Client: How does this starting nanobody sit on its target, the Stage 0 sporulation protein A homolog from Pelotomaculum propionicicum?

Target: MKKRIMIVDDSVFARKMLHKILTSHNYEVVGEFESGCAAVSEYKNLNPDLVTMDIIMDGMNGLEALNQILSIDPFAKIIVVSSHNNKDFIELALQAGALYFIVKPYAKDHLLQVVEDVLSVHVR

Starting design: QVQLVESGGGLVQVGGSLRLSCVVSGSTYILPLIGWYRQAPGKRREMVADIFSRGITDYAGSVKGRFTISRDNAKKTSYLQMNNVKPEDTGVYYCRLLGLGSYWGQGTQVTVSS

A model of the two together, with the target as the first chain:
Amino acid sequence: MKKRIMIVDDSVFARKMLHKILTSHNYEVVGEFESGCAAVSEYKNLNPDLVTMDIIMDGMNGLEALNQILSIDPFAKIIVVSSHNNKDFIELALQAGALYFIVKPYAKDHLLQVVEDVLSVHVR
Amino acid sequence: QVQLVESGGGLVQVGGSLRLSCVVSGSTYILPLIGWYRQAPGKRREMVADIFSRGITDYAGSVKGRFTISRDNAKKTSYLQMNNVKPEDTGVYYCRLLGLGSYWGQGTQVTVSS
Repeated sequence: MKKRIMIVDDSVFARKMLHKILTSHNYEVVGEFESGCAAVSEYKNLNPDLVTMDIIMDGMNGLEALNQILSIDPFAKIIVVSSHNNKDFIELALQAGALYFIVKPYAKDHLLQVVEDVLSVHVR
Repeated sequence: QVQLVESGGGLVQVGGSLRLSCVVSGSTYILPLIGWYRQAPGKRREMVADIFSRGITDYAGSVKGRFTISRDNAKKTSYLQMNNVKPEDTGVYYCRLLGLGSYWGQGTQVTVSS
């Protein structure tokens, strides 16, 4: 079965790039959202295997969305993909429970390797 | 240079206990996932236990109730407490770290004897 991935990023270009990369490599994109609030509200219904999330978004910031998704599903697999590369911010995201942090811009092969690594984590 | 060093392996009798340690060096971050895996001769490496940065744990069914994973973030160390060990627990135990990279230790041998 294809792994089901949710994309959260307020950039149309970023979402389309991720969609293309992931679907080209046998992943299913089950939802694309431009806001943290929309992603949180749909998370349980979509029940994704993995979430990619930009932390810099209008409205609910990505750290708030990260925390809310993990309150819904403590085993949620979340990769942060963000141009925000401040060390303290990266540490906050990882401490909050993101399983990986990718700084934009990323190489396609690095993104795919990270997705594979995160999906290999066993959960119930 | 992130490095993981496992220790505490050795010979243990069936029904006995052993505690493994995994020390992480070279990282300034508290990393989100530390996992323990094992590999018996001729078998694939299999998950044993995971512990997440928020303290949530998950276990393989074969070890649930017998093994306990924990972490000490100040020491950047994970522990695997192995109780009531069985012959099928024999193997090389590896720790795994995920966060800003994917890292594996070199492994520590556990041998369960009758």

Consultant: The structures are computed rather than measured, as is every verdict on whether a mutation strengthens, weakens or maintains binding. Numbering is sequential along each chain, not by an antibody scheme.

In CDR1, binder Y29 lies against target helix residues K87, I90, E91 and L94. In CDR2, binder F52 meets target F75, L99 and V121. In CDR3, binder G99 forms a backbone hydrogen bond with target strand residue F101.

Client: Binder L100 touches target I90 and L94, while binder S102 grazes target Y100 and D117. What does L100M/S102R do?

Consultant: Predicted binding is weaker, so the starting design remains the template, the best design so far. Methionine meets target I90 and F101, and arginine forms a salt bridge with target D117, but binder L98 loses target V118. Altered packing may outweigh the new charge pair.

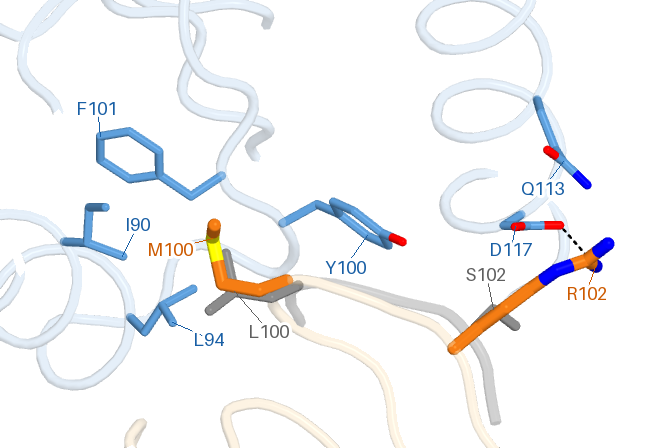
L100M/S102R near target I90, F101 and D117, with old side chains gray, new ones orange and target residues blue. In every panel, a dashed line is a polar contact in that particular model; the text goes by what most predictions agree on, which may be fewer bonds.

Client: What about G99N, at the glycine bonded to target F101?

Consultant: Predicted binding is about the same, and the template stays. Asparagine finds no steady partner, while binder I30 gains contacts with target E91 and L94, perhaps compensating.

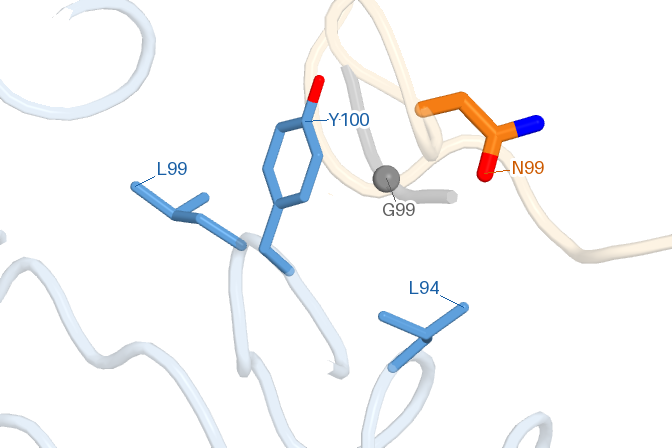
G99N with target L94, L99 and Y100.

Client: Binder I30 rests against target Q95. How does I30T fare?

Consultant: This variant is predicted to bind more tightly and becomes the template. Threonine touches target L94 and Q95 and hydrogen-bonds to target E91 through both backbone and side chain. A small hydroxyl-bearing residue seems to suit that acidic spot, even though CDR3 loses some contacts.

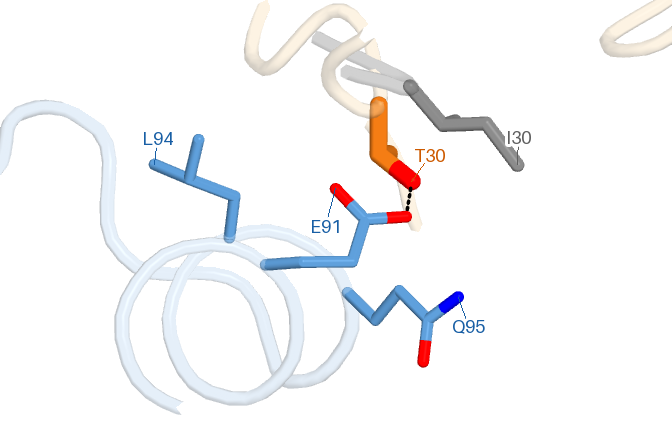
I30T with target E91, L94 and Q95.

Client: And R54H in CDR2, where arginine lies along target L70, A96 and G97?

Consultant: Predicted binding holds level, so the arginine stays. Histidine keeps target G97 and bonds to the backbone of target P74, apparently an even trade.

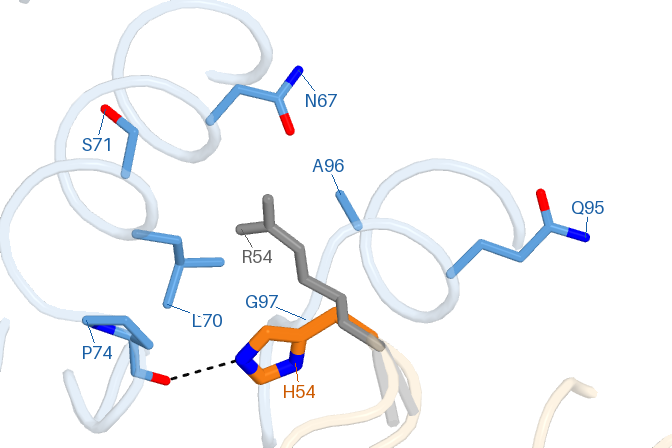
R54H with target L70, P74, A96 and G97.

Client: Binder F52 now contacts target F75, L99 and V123. What happens with F52K?

Consultant: It is predicted to bind more weakly and is dropped. Lysine keeps target L99 and bonds to the backbone of target P74 and A76. Those bonds probably cannot replace an aromatic ring against target F75.

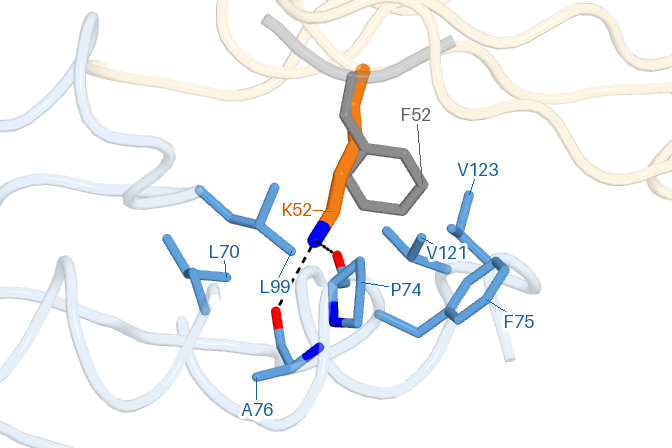
F52K with target P74, F75, A76 and L99.

Client: Nearby, binder D58 touches target F75 and V123. What of D58T?

Consultant: There is little change in predicted binding, and none to the template. Threonine still meets target F75 and bonds to the backbone of target H122, suggesting the charge is dispensable.

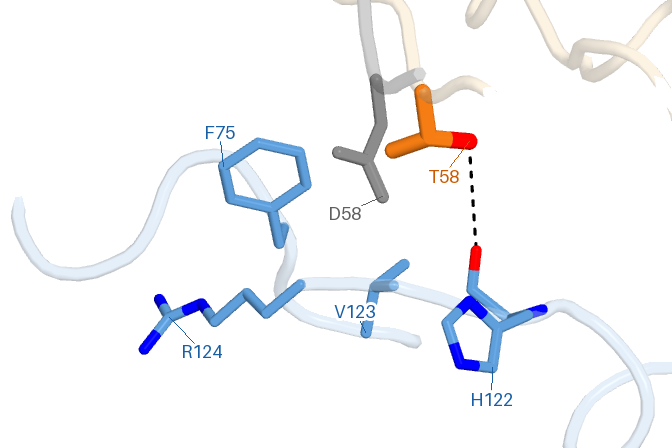
D58T with target F75, H122 and V123.

Client: Binder T28, in CDR1, has no steady target contact. Does T28V matter?

Consultant: Predicted binding is weaker, so threonine stays. Valine makes no steady contact either, but neighboring Y29 loses target I90 and L94. The effect may be indirect, through loop shape.

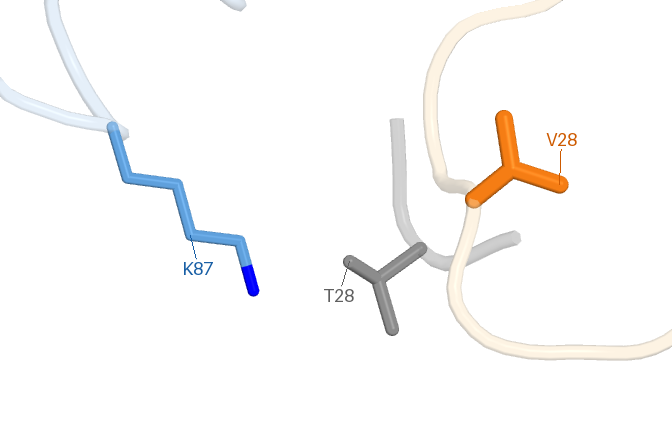
T28V with target K87.

Client: What about T30R, replacing the threonine that bonds to target E91 and touches target L94 and Q95?

Consultant: The variant is predicted to bind more weakly and is set aside. Arginine retains the backbone bond and the Q95 contact, but loses the side-chain bond to target E91 and the contact with target L94. Threonine's compact fit seems to matter more than an opposite charge.

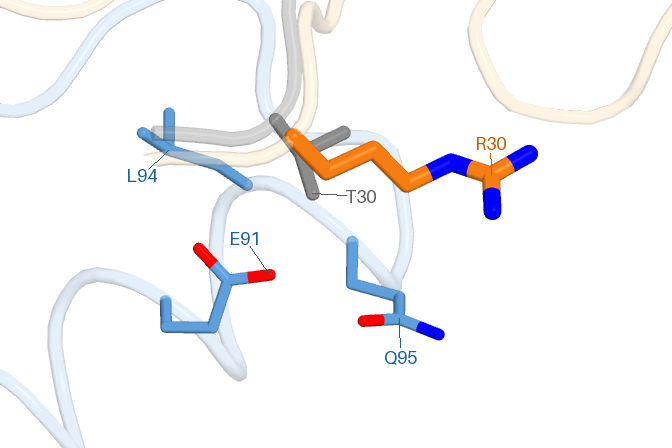
T30R with target E91, L94 and Q95.

Client: Binder Y29 covers target K87, I90, E91 and L94, while binder G99 now only skims the target strand. How does Y29R/G99R do?

Consultant: Predicted binding is weaker, leaving the template as it is. Binder R29 forms a salt bridge with target D88, and binder R99 with target E91. Losing the tyrosine's broad packing may cost more than these repay, though neither mutation is isolated.

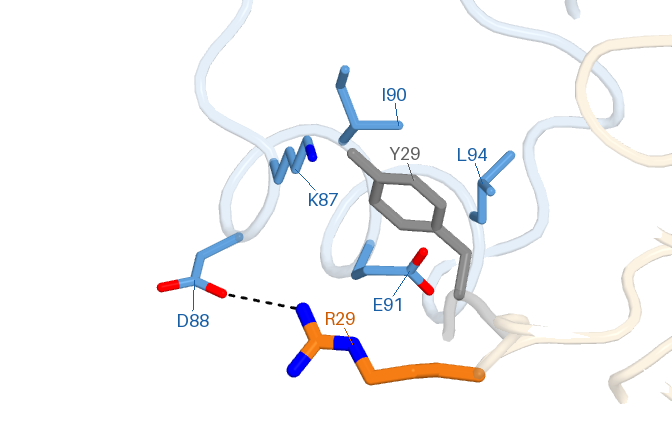
Y29R with target K87, D88, I90, E91 and L94.

Client: And P32A, at the CDR1 proline touching target L99?

Consultant: Predicted binding is stronger, and the template now carries I30T/P32A. Alanine keeps that contact, binder L33 also reaches target L99, and binder G99 pairs its backbone with target L99 and F101. Removing the rigid ring may let the loops settle against the target.

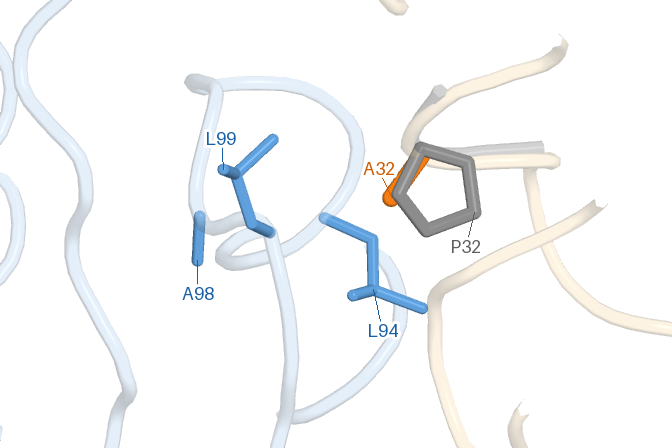
P32A with target L94, A98 and L99.

Client: With binder G99 paired that way, and binder Y29 on target K87, I90 and L94, what does Y29F/G99P do?

Consultant: It is predicted to bind far more weakly and is discarded. Phenylalanine preserves the helix contacts, while proline touches target Y100 but loses the backbone pairing. Proline lacks an amide hydrogen and restricts the backbone, making it the likelier cause, though the pair cannot prove that.

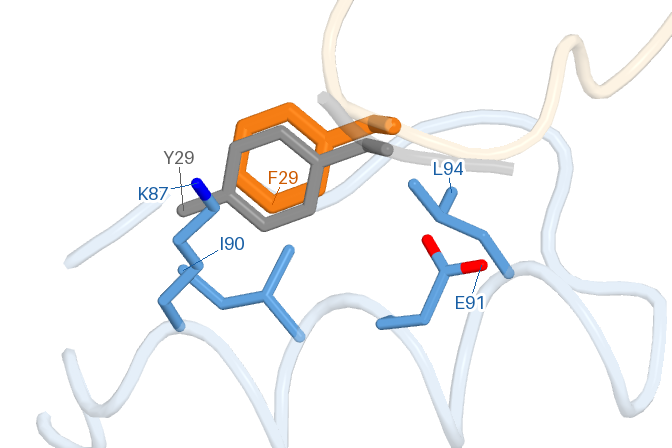
Y29F with target K87, I90, E91 and L94.

Client: T30Q/G99R changes the threonine bonded to target E91 and that same glycine. What follows?

Consultant: Predicted binding is far weaker, so the template stands. The nanobody cannot be placed reliably on the target, leaving no contacts to explain the result.

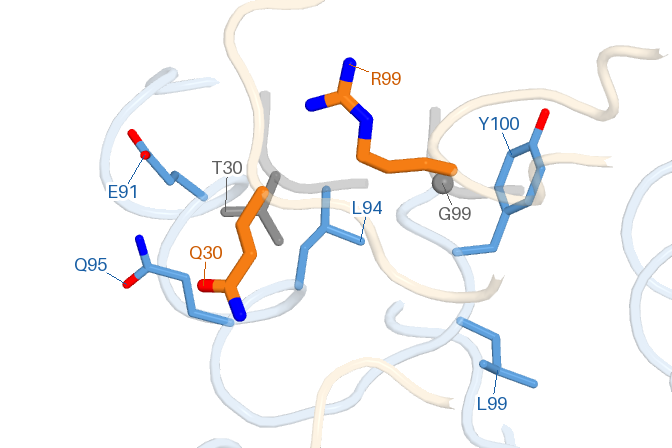
T30Q/G99R with target E91, L94, Q95, L99 and Y100.

Client: Binder R96, in CDR3, bonds to target S120 and the backbone of target D117, while binder Y29 still lies on its helix. What about Y29F/R96P?

Consultant: This variant is predicted to bind much more weakly and is not kept. Its placement is uncertain. Proline could remove the arginine's bonds and distort CDR3, but that is inference, and Y29F may contribute.

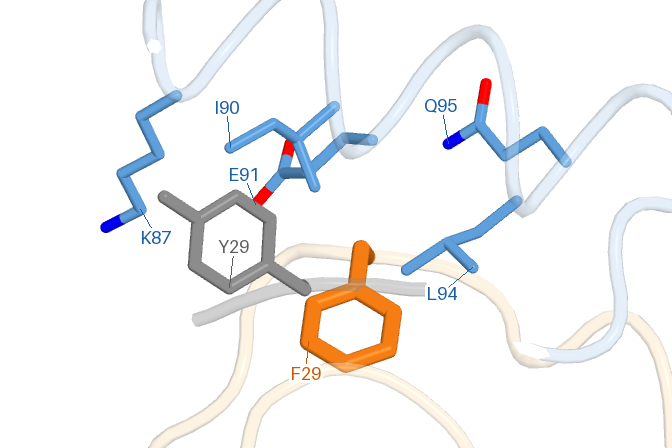
Y29F with target K87, I90, L94 and Q95.

Client: Binder I56, in CDR2, touches target P74 and F75. How does I56V compare?

Consultant: Predicted binding is essentially unchanged, and isoleucine stays. Valine keeps only target F75, while binder R54 gains a bond to the backbone of target A96, possibly offsetting the trim.

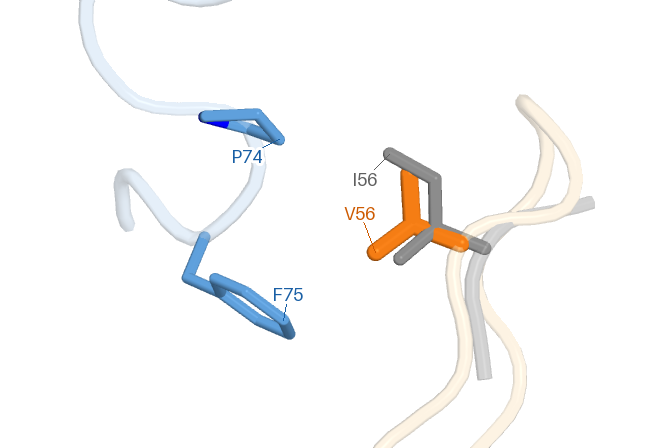
I56V with target P74 and F75.

Client: And S102N, where serine now hydrogen-bonds to target D117?

Consultant: It is predicted to bind about as tightly, so the template keeps serine. Asparagine bonds to the same aspartate and presumably does the same job.

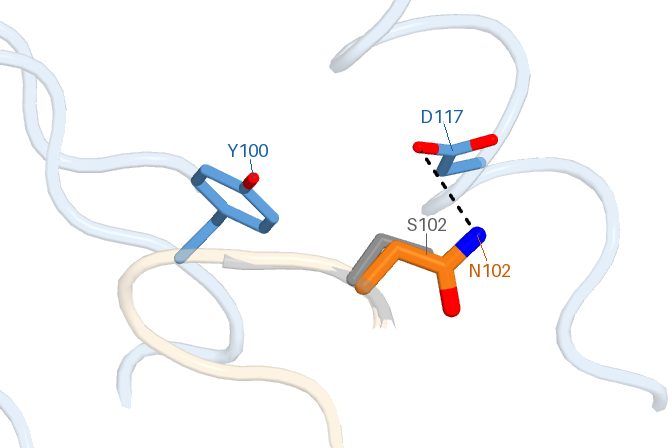
S102N with target Y100 and D117.

Client: Binder L31 has no steady contact, and binder L100 meets target I90 and F101. What does L31M/L100F give?

Consultant: Predicted binding is stronger, and both mutations join the template. Phenylalanine spans target I90, F101 and V103, methionine has no steady partner, and binder T28 gains a hydrogen bond to target K87. The larger ring plausibly covers this hydrophobic patch better, but an indirect contribution from methionine cannot be excluded.

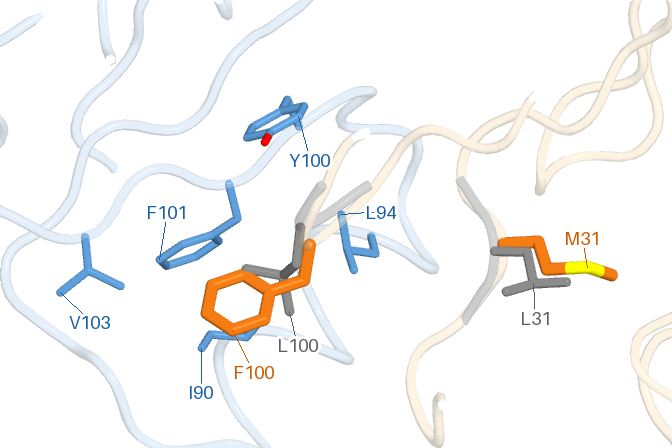
L31M/L100F with target I90, F101 and V103.

Client: Binder F52 sits against target F75 and L99, and binder G101 brushes target Y100. What about F52L/G101R?

Consultant: Predicted binding is far weaker, and neither mutation is kept. Leucine meets target V123 instead, arginine hardly engages target Y100, and binder S53 loses its bond to the backbone of target L94. Losing the ring may hurt, as F52K suggests, though replacing glycine could also strain CDR3.

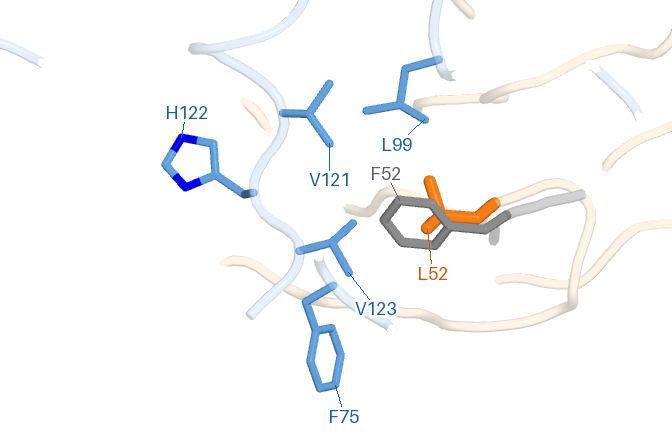
F52L with target F75, L99 and V123.

Client: Which design comes out best overall?

Consultant: The one carrying I30T/L31M/P32A/L100F. It is predicted to bind far more tightly than the start, with a confidently modelled interface.

Final design: QVQLVESGGGLVQVGGSLRLSCVVSGSTYTMALIGWYRQAPGKRREMVADIFSRGITDYAGSVKGRFTISRDNAKKTSYLQMNNVKPEDTGVYYCRLLGFGSYWGQGTQVTVSS

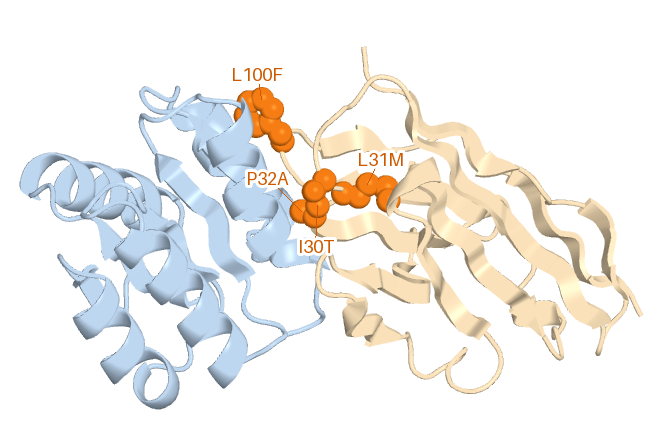
The final complex, with the target pale blue, the binder pale orange and side chains that differ from the start as orange spheres.

Client: So what does this target want from a binder?

Consultant: The predictions favor aromatic rings on its hydrophobic patches: binder Y29 on target I90 and L94, binder F52 on target F75 and L99, and binder F100, introduced alongside M31, on target I90, F101 and V103. They also favor small residues, with binder T30 bonding to target E91, binder A32 against target L99, and binder G99 pairing with the target backbone. Binder R96 supplies hydrogen bonds to target D117 and S120, while binder positions 54, 56, 58 and 102 tolerate histidine, valine, threonine and asparagine, respectively.

They disfavor trading those rings for charged side chains, placing long residues at binder position 30 or valine at 28, and putting proline into CDR3, although several of these lessons rest on paired mutations. New salt bridges alone are no sign of stronger predicted binding here.